Target: competence protein ComFB from Gammaproteobacteria (possibly one domain of it): MVLRDTFMFEYEPTFSTDDLLNVSEVIVLSEIERLRQENHPDLPQTDIGLQDVAAIALNNMPPKYICSPIDKASPGEELRKEMDDLRRYARRQILKAIKRVKAHPHD

Starting nanobody binder, numbered sequentially along the chain: QVQLQESGGGLVEAGGSLRLSCLGSGLFADLLEVGWFRQAPGKEREFVASILPRRGSTNYADSVKGRFTISRDNAKNTVYLQMSSLKPEDTAVYYCAGFDTYSEIVWGQGTQVTVSS

This is the structural model for those sequences.
């Protein structure tokens, strides 16, 4: 009711964050989806298992925030190199996460 | 790599509506942002609308706010542009574009929208 909404004051900045995105998050999730499409044998097949893999991998990723790029100037070589590095690192973290989930399933 | 294909363009009378579709093939989850651009003859390509597929947040050019709606269906690897209250000045080739995690912009081939008086 009204009391809970009042006490749970929204802690939002006064500026928009709608265009702020974490590239590392998208890379990890897209790489897991790639492994699903390739039918990787050790990848969990349940949503809970996939979420466990994603959480473990994401907690080991450096964040990389960018603002919405599509309407702006061409992306630079520096960002491309950073994304390539993040992707390589994400692949290693996902494989480690898969092994950990297989050894200690929450399900 | 993602490939994009637009559909849904055509001829429509002023005040009418059209729905454009942008179908992604390949790994759609690799797109950070998907948008629509348009280019009228003799003019530069201009931004129309975009959506962040993962977050769902949207952006619109001032000229289309309130008339156009961008949306997504991630399960179908598709982004839509619902165009309403169309005006002759909306006549253009509409392009779908995606920004991926390789820091590249992938463009579709375009679909013609013609709005008659």
């Amino acid at each position: 009711m009204v009391l809970r909404d009042t006490f749970m004051f929204e802690y939002e900045p006064t500026f928009s964050t709608d265009d702020l995105l974490n590239v590392s998050e998208v890379i990890v999730l897209s790489e897991i989806e790639r492994l699903r499409q390739e039918n990787h044998p050790d990848l969990p097949q349940t949503d809970i298992g996939l979420q466990d893999v994603a959480a473990i991998a994401l907690n080991n990723m450096p964040p990389k925030y960018i603002c919405s790029p599509i309407d702006k100037a061409s992306p630079g070589e520096e960002l491309r190199k950073e994304m390539d590095d993040l992707r390589r690192y994400a692949r290693r973290q996902i494989l480690k996460a898969i092994k950990r989930v297989k050894a200690h399933p929450h399900d | 790599q993602v490939q994009l294909q637009e559909s849904g363009g055509g001829l429509v009378e002023a005040g009418g509506s059209l729905r454009l579709s942008c179908l992604g093939s390949g790994l759609f989850a690799d797109l950070l942002e998907v948008g629509w651009f348009r280019q009228a003859p003799g003019k530069e390509r201009e931004f129309v609308a975009s959506i962040l597929p993962r977050r769902g947040s949207t952006n619109y050019a001032d000229s289309v706010k309130g008339r156009f709606t961008i949306s997504r269906d991630n399960a179908k690897n598709t982004v839509y542009l619902q165009m309403s209250s169309l005006k002759p000045e909306d006549t253009a080739v509409y392009y779908c574009a995606g920004f991926d995690t390789y820091s590249e912009i992938v463009w579709g081939q375009g679909t013609q929208v013609t709005v008659s008086s």

Every structure and effect described here comes from a computer prediction of the interface, and none has been measured.

## Variant 1

Q: Would p.Leu27His, in the binder's CDR1, help or hurt the interaction with the target?

A: Hurt, the prediction says. Leu27 rests against the target's helical Ser30, Glu33 and Arg34. Histidine still lies against the last two and forms hydrogen bonds with Ser30 and Gln37. Those bonds may not repay the loss of a hydrophobic side chain. The starting design remains the running best.

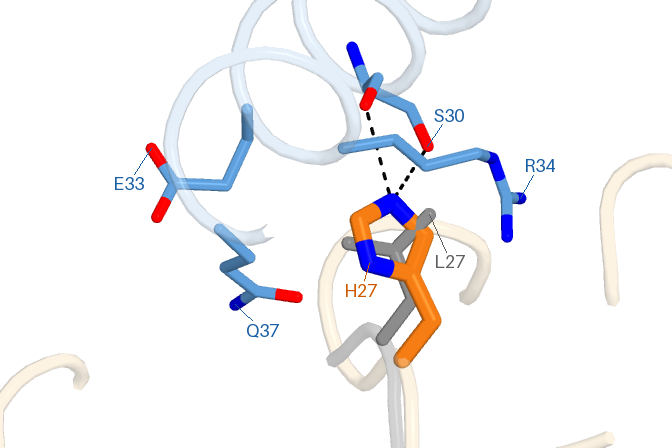
The p.Leu27His swap beside target Ser30, Glu33, Arg34 and Gln37, with the old side chain gray, the new one orange and the target's residues blue. Throughout, dashed lines are the polar contacts of just the one model drawn; a bond that most other predictions lack is treated as absent in the text.

## Variant 2

Q: Would you keep the CDR3 variant p.Tyr102Asp or drop it?

A: Drop it; predicted binding suffers badly. Tyr102 lies against the target's Arg87. Aspartate might seem a natural partner for arginine, but no reliable complex emerges. The ring's broad surface probably matters more than an opposite charge.

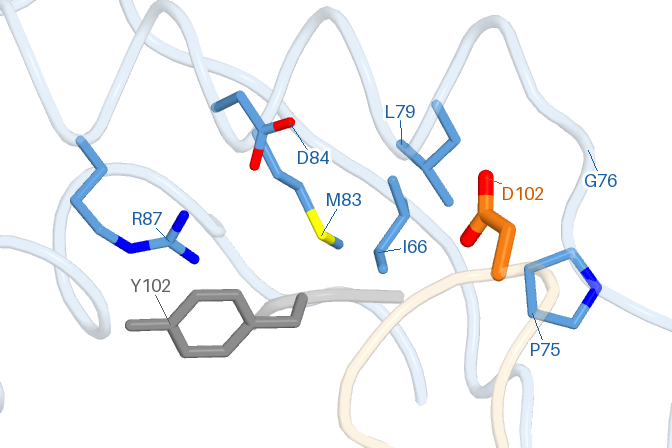
The p.Tyr102Asp swap laid onto the earlier design's pose, near target residues including Met83, Asp84 and Arg87.

## Variant 3

Q: Should p.Thr101Ile, also in CDR3, be avoided?

A: Yes, predicted binding drops sharply. Thr101 nestles against the target's Val26 and Ile27 and hydrogen-bonds to Arg87 through both backbone and side chain. With isoleucine, the binder cannot be placed with confidence. Losing the hydroxyl, adding bulk, or both could be responsible.

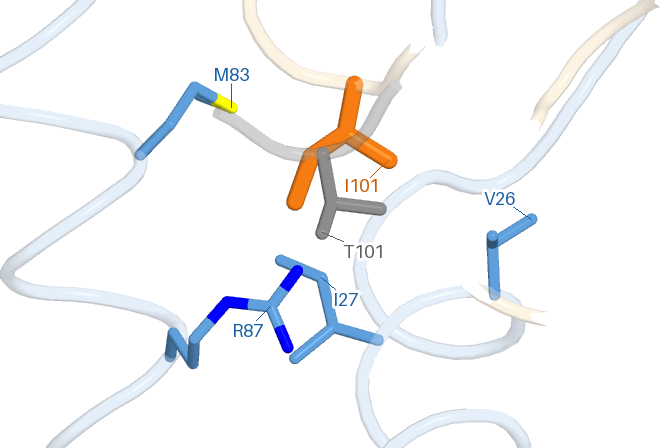
The p.Thr101Ile swap with target Val26, Ile27, Met83 and Arg87.

## Variant 4

Q: Would p.Arg54Leu, in CDR2, help or hurt?

A: It is predicted to help, and this variant becomes the running best. Arg54 lies along the target's Glu25 and Leu29 and makes a salt bridge with Glu25. Leucine gives up the bridge but keeps both neighbors, suggesting that nonpolar contact suits this stretch of helix. Elsewhere, binder Asp30 gains a salt bridge to target Arg34 while nearing the like-charged Glu31.

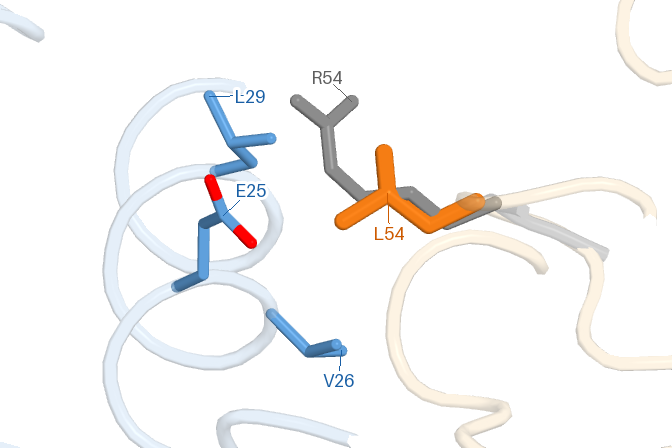
The p.Arg54Leu swap with target Glu25, Val26 and Leu29.

## Variant 5

Q: Would you keep or drop a variant that adds p.Arg55Met in CDR2?

A: Drop it; modelled binding suffers. Arg55 donates a hydrogen bond to the backbone of the target's Leu20. Methionine's side chain cannot do that and finds no lasting contact, which plausibly explains the decline. Binder Leu27 also slips off target Ser30.

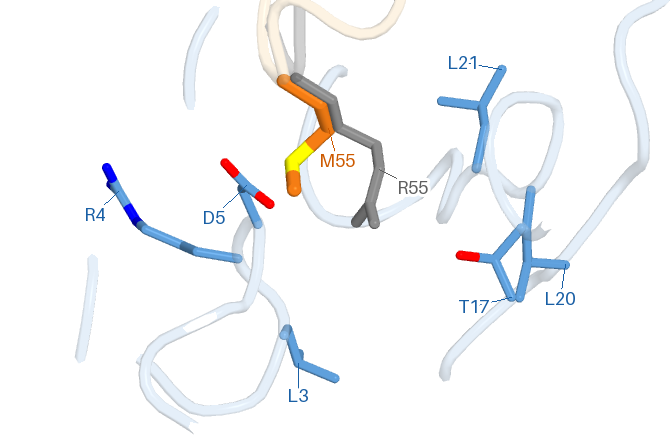
The p.Arg55Met swap near target residues including Thr17, Leu20 and Leu21.

## Variant 6

Q: Should the pairing of p.Leu31Met in CDR1 and p.Ser50Gly in CDR2 be avoided?

A: Yes, computed binding falls steeply. Leucine and methionine at 31 both just graze the target's Val26, and glycine loses Ser50's faint touch on target Ile70. Elsewhere, binder Tyr102 gains a hydrogen bond to target Arg34, binder Asn59 settles against target Asp19, and binder Leu27 leaves target Ser30. These shifts do not explain so large a loss, and neither swap can be singled out.

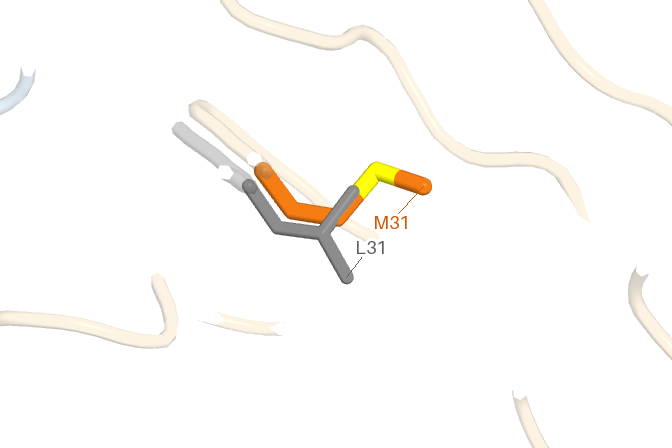
The p.Leu31Met swap, with no target residue close enough to draw.

## Variant 7

Q: Would p.Leu27Gly with p.Asp30Glu, both in CDR1, help or hurt?

A: Hurt, by prediction. Glycine gives up Leu27's contacts with the target's Ser30, Glu33 and Arg34. The longer glutamate loses Asp30's hydrogen bond to target Ser30 and salt bridge to Arg34, and only brushes Val26 and Ser30. Either loss could outweigh any relief from leaving the target's like-charged Glu31.

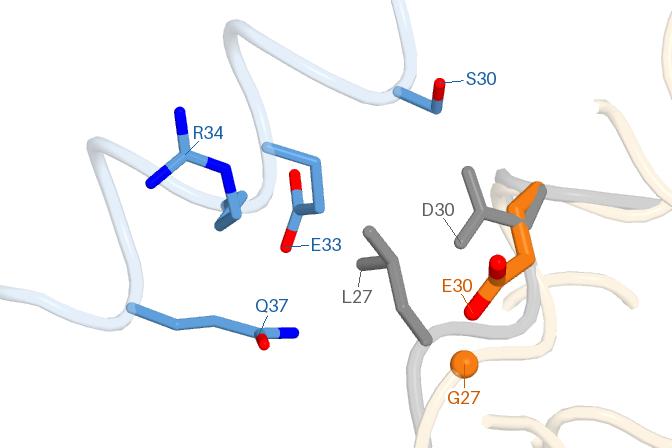
The p.Leu27Gly and p.Asp30Glu swaps with target Ser30, Glu33, Arg34 and Gln37.

## Variant 8

Q: Would you keep or drop the variant combining p.Pro53Leu in CDR2 and p.Ile105Thr in CDR3?

A: Keep it; predicted binding improves, and both swaps join p.Arg54Leu in the running best. Position 53 has no stable target contact before or after, and threonine loses Ile105's light touch on the target's Ile70 and Pro75. Binder Leu27 and Leu32 also lose contact with target Ser30 and Val23, respectively. The contacts do not account for the gain. A change in loop shape is possible, but neither swap is tested alone.

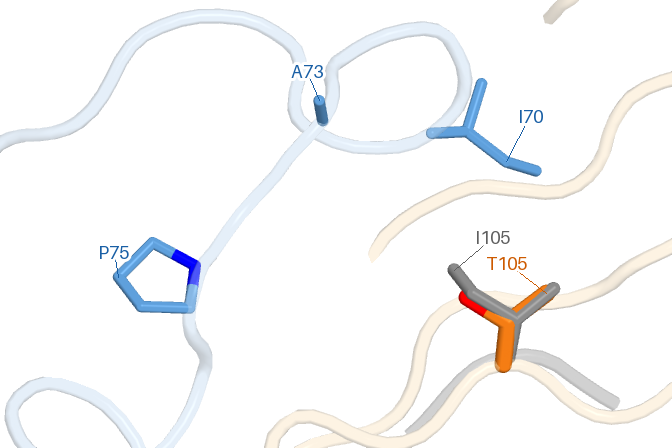
The p.Ile105Thr swap with target Ile70, Ala73 and Pro75.

## Variant 9

Q: Should p.Gly98Val, at the base of CDR3, be avoided?

A: Yes, expected binding drops greatly. Gly98 only skims the target's Ile70, and the valine variant yields no dependable binding geometry. A branched side chain may crowd this spot or distort the loop.

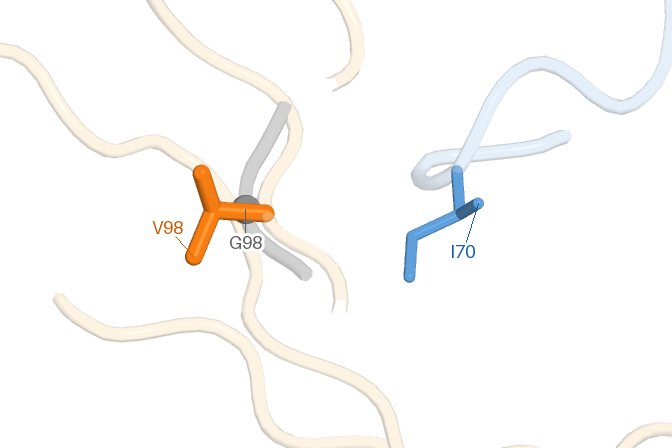
The p.Gly98Val swap with target Ile70.

## Variant 10

Q: Would p.Asp100Trp, in CDR3, help or hurt?

A: Hurt, and badly, in the prediction. Asp100 has only a glancing contact with the target's Met83, yet tryptophan leaves the binder's placement uncertain. The small, charged residue may help shape the loop that presents its neighbors, Phe99 and Thr101.

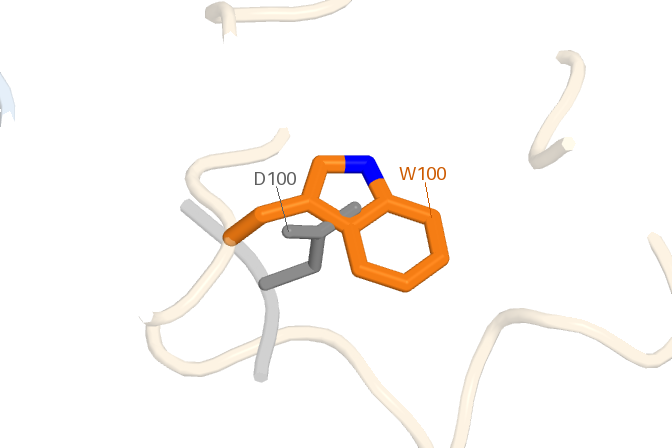
The p.Asp100Trp swap, with no target residue near enough to show.

## Variant 11

Q: Would you keep or drop the variant with p.Leu32Val in CDR1 and p.Leu54Tyr in CDR2?

A: Drop it; predicted binding suffers severely. Leu32 meets the target's Val26, and Leu54 now covers Glu25, Val26 and Leu29. The variant gives no trustworthy complex. Valine may be too short or tyrosine too bulky for this shared patch, but their effects cannot be separated.

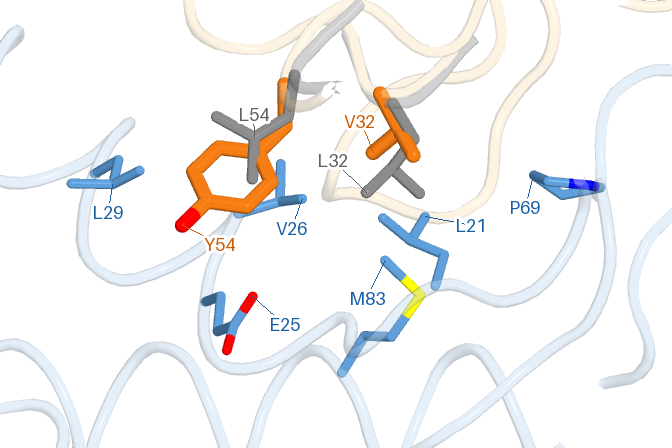
The p.Leu32Val and p.Leu54Tyr swaps near target residues including Glu25, Val26 and Leu29.

## Variant 12

Q: Should p.Arg55Lys, in CDR2, be avoided?

A: No, it boosts predicted binding and is carried into the running best. By this stage Arg55 merely grazes the target's Glu25. Lysine hydrogen-bonds to the backbone of target Thr17 and Leu20 and lies against Asp18. Given methionine's result, the site seems to favor a positively charged hydrogen-bond donor, and lysine's compact tip may fit better than arginine's.

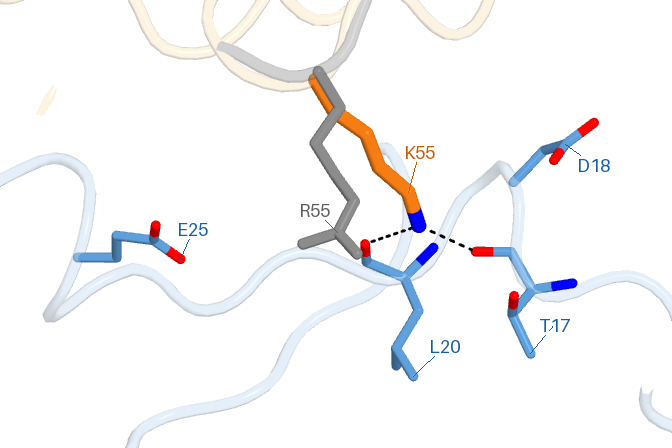
The p.Arg55Lys swap with target Thr17, Asp18, Leu20 and Glu25.

## Variant 13

Q: Would p.Ala29Leu in CDR1, together with p.Leu52His in CDR2, help or hurt?

A: The pair is predicted to hurt a great deal. Ala29 sits against the target's Ser30 and Glu33, and Leu52 against its Asp19 and Ser68. No convincing complex forms in the model. Extra bulk at 29 or a polar ring at 52 could be the cause.

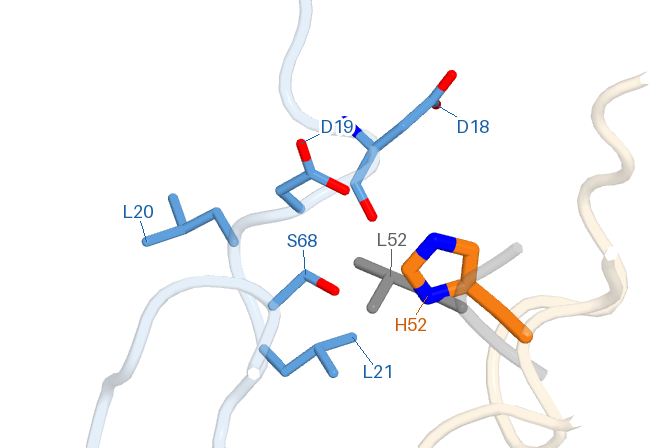
The p.Leu52His swap near target residues including Asp19, Leu21 and Ser68.

## Variant 14

Q: Would you keep or drop p.Tyr102Asp when it is made in the present running best?

A: Drop it; predicted binding again suffers heavily. Tyr102 still leans on the target's Arg87, and aspartate again leaves the arrangement unresolved. The same result in two backgrounds strengthens the inference that the ring matters.

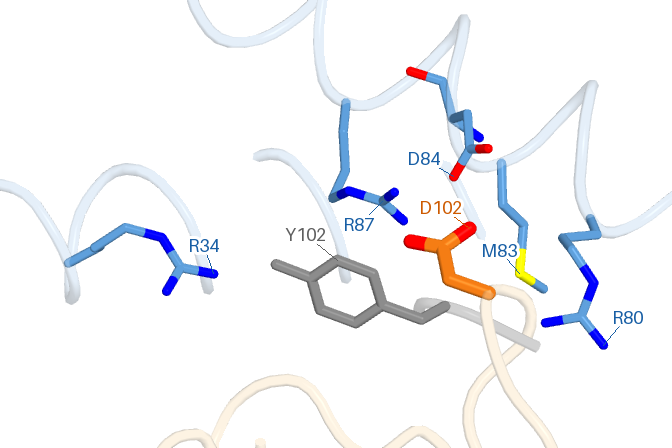
The p.Tyr102Asp swap laid onto the earlier design's pose, near target Arg34, Arg80, Met83, Asp84 and Arg87.

## Variant 15

Q: Should p.Leu52Val, in CDR2, be avoided?

A: Yes, modelled binding drops. Valine touches the target's Leu21 in place of Asp19 and Ser68. Binder Glu33 also loses target Pro69, and binder Leu54 loses target Val26. The shorter side chain apparently cannot span the two target loops as leucine does.

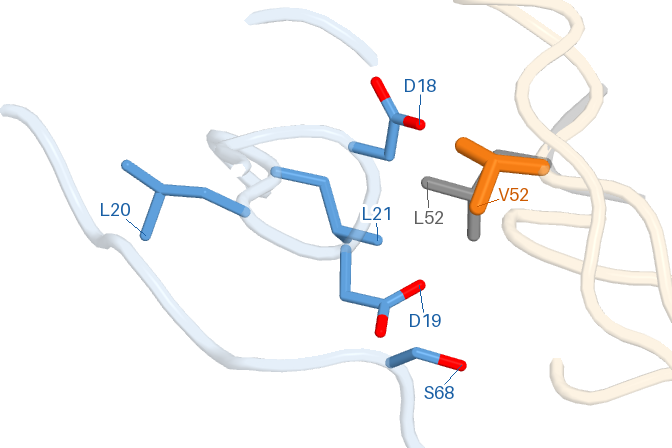
The p.Leu52Val swap with target Asp18, Asp19, Leu20, Leu21 and Ser68.

## Variant 16

Q: Would p.Leu27Ile in CDR1, with p.Asn59Tyr in CDR2, help or hurt?

A: Hurt substantially, according to the prediction. Isoleucine keeps leucine's contacts with the target's Glu33 and Arg34. Tyrosine retains Asn59's hydrogen bond to target Asp19, adds one to the Asp18 backbone, and presses on Asp19 and Ser68. Binder Thr101 regains target Val26, but binder Glu33 no longer sits snugly against target Ser68 and Pro69. The ring may be displacing it, though neither swap is isolated.

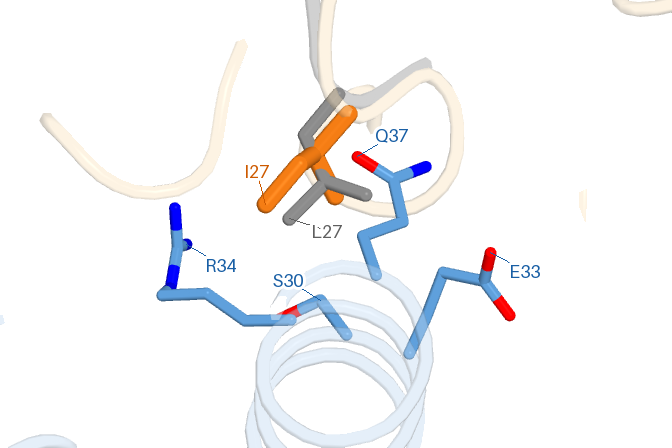
The p.Leu27Ile swap with target Ser30, Glu33, Arg34 and Gln37.

## Variant 17

Q: Would you keep the CDR2 variant p.Leu52Lys or drop it?

A: Drop it; computed binding suffers greatly. Lysine keeps leucine's contacts with the target's Asp19 and Ser68, reaches Leu21, and adds a salt bridge to Asp19 and a hydrogen bond to the Asp18 backbone. However, binder Glu33 loses its close fit against target Ser68 and Pro69, as it partly does with valine. Burying a charge and disturbing that fit may cost more than the new bonds return.

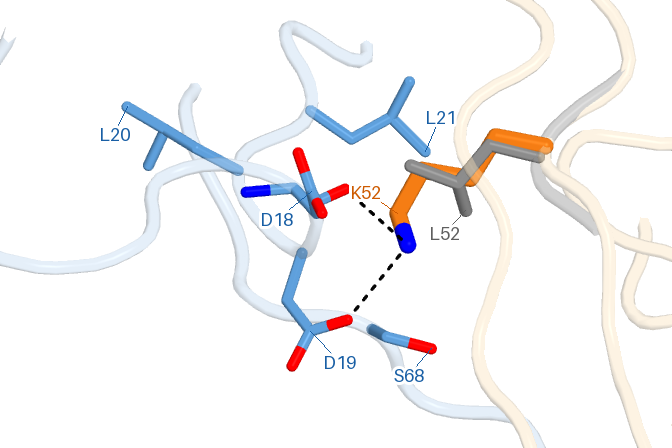
The p.Leu52Lys swap with target Asp18, Asp19, Leu20, Leu21 and Ser68.

## The overall best

Variant 12 is the overall best, carrying p.Pro53Leu, p.Arg54Leu, p.Arg55Lys and p.Ile105Thr. It is predicted to bind far better than the starting design, with a confidently modelled interface.

Its sequence: QVQLQESGGGLVEAGGSLRLSCLGSGLFADLLEVGWFRQAPGKEREFVASILLLKGSTNYADSVKGRFTISRDNAKNTVYLQMSSLKPEDTAVYYCAGFDTYSETVWGQGTQVTVSS

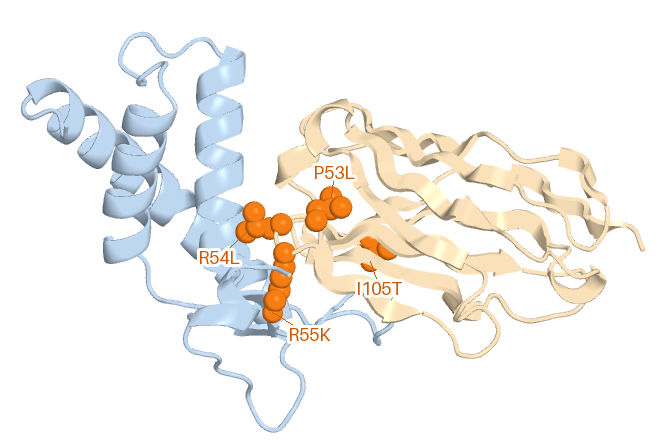
The whole final complex, with the target pale blue, the binder pale orange and the side chains that differ from the start as orange spheres.

## What the target wants

Along the target helix from Val23 to Arg34, the predictions favor mostly nonpolar binder side chains: leucine at 27, 32 and 54, and alanine at 29. Binder Asp30 adds a hydrogen bond to target Ser30 and a salt bridge to Arg34. Support is most direct for Leu27 and Leu54, the positions changed singly.

At target residues 17 to 20, they favor hydrogen bonding from binder Lys55, Ser57 and Asn59, with leucine at 52 spanning target Asp19 and Ser68. Binder Glu33, Phe37 and Phe47, all untested, hold the target loop from Ser68 to Asp71.

In CDR3, they favor a small hydroxyl-bearing residue at 101 and a ring at 102, both meeting target Arg87. Binder Phe99, also untested, covers target Pro69, Pro75 and Met83.

The predictions argue against bulk at 98 and 100, a shorter or charged residue at 52, and methionine at 55. They also discourage adding polar bonds at the expense of fit: histidine at 27 and lysine at 52 both gain bonds yet lower predicted binding.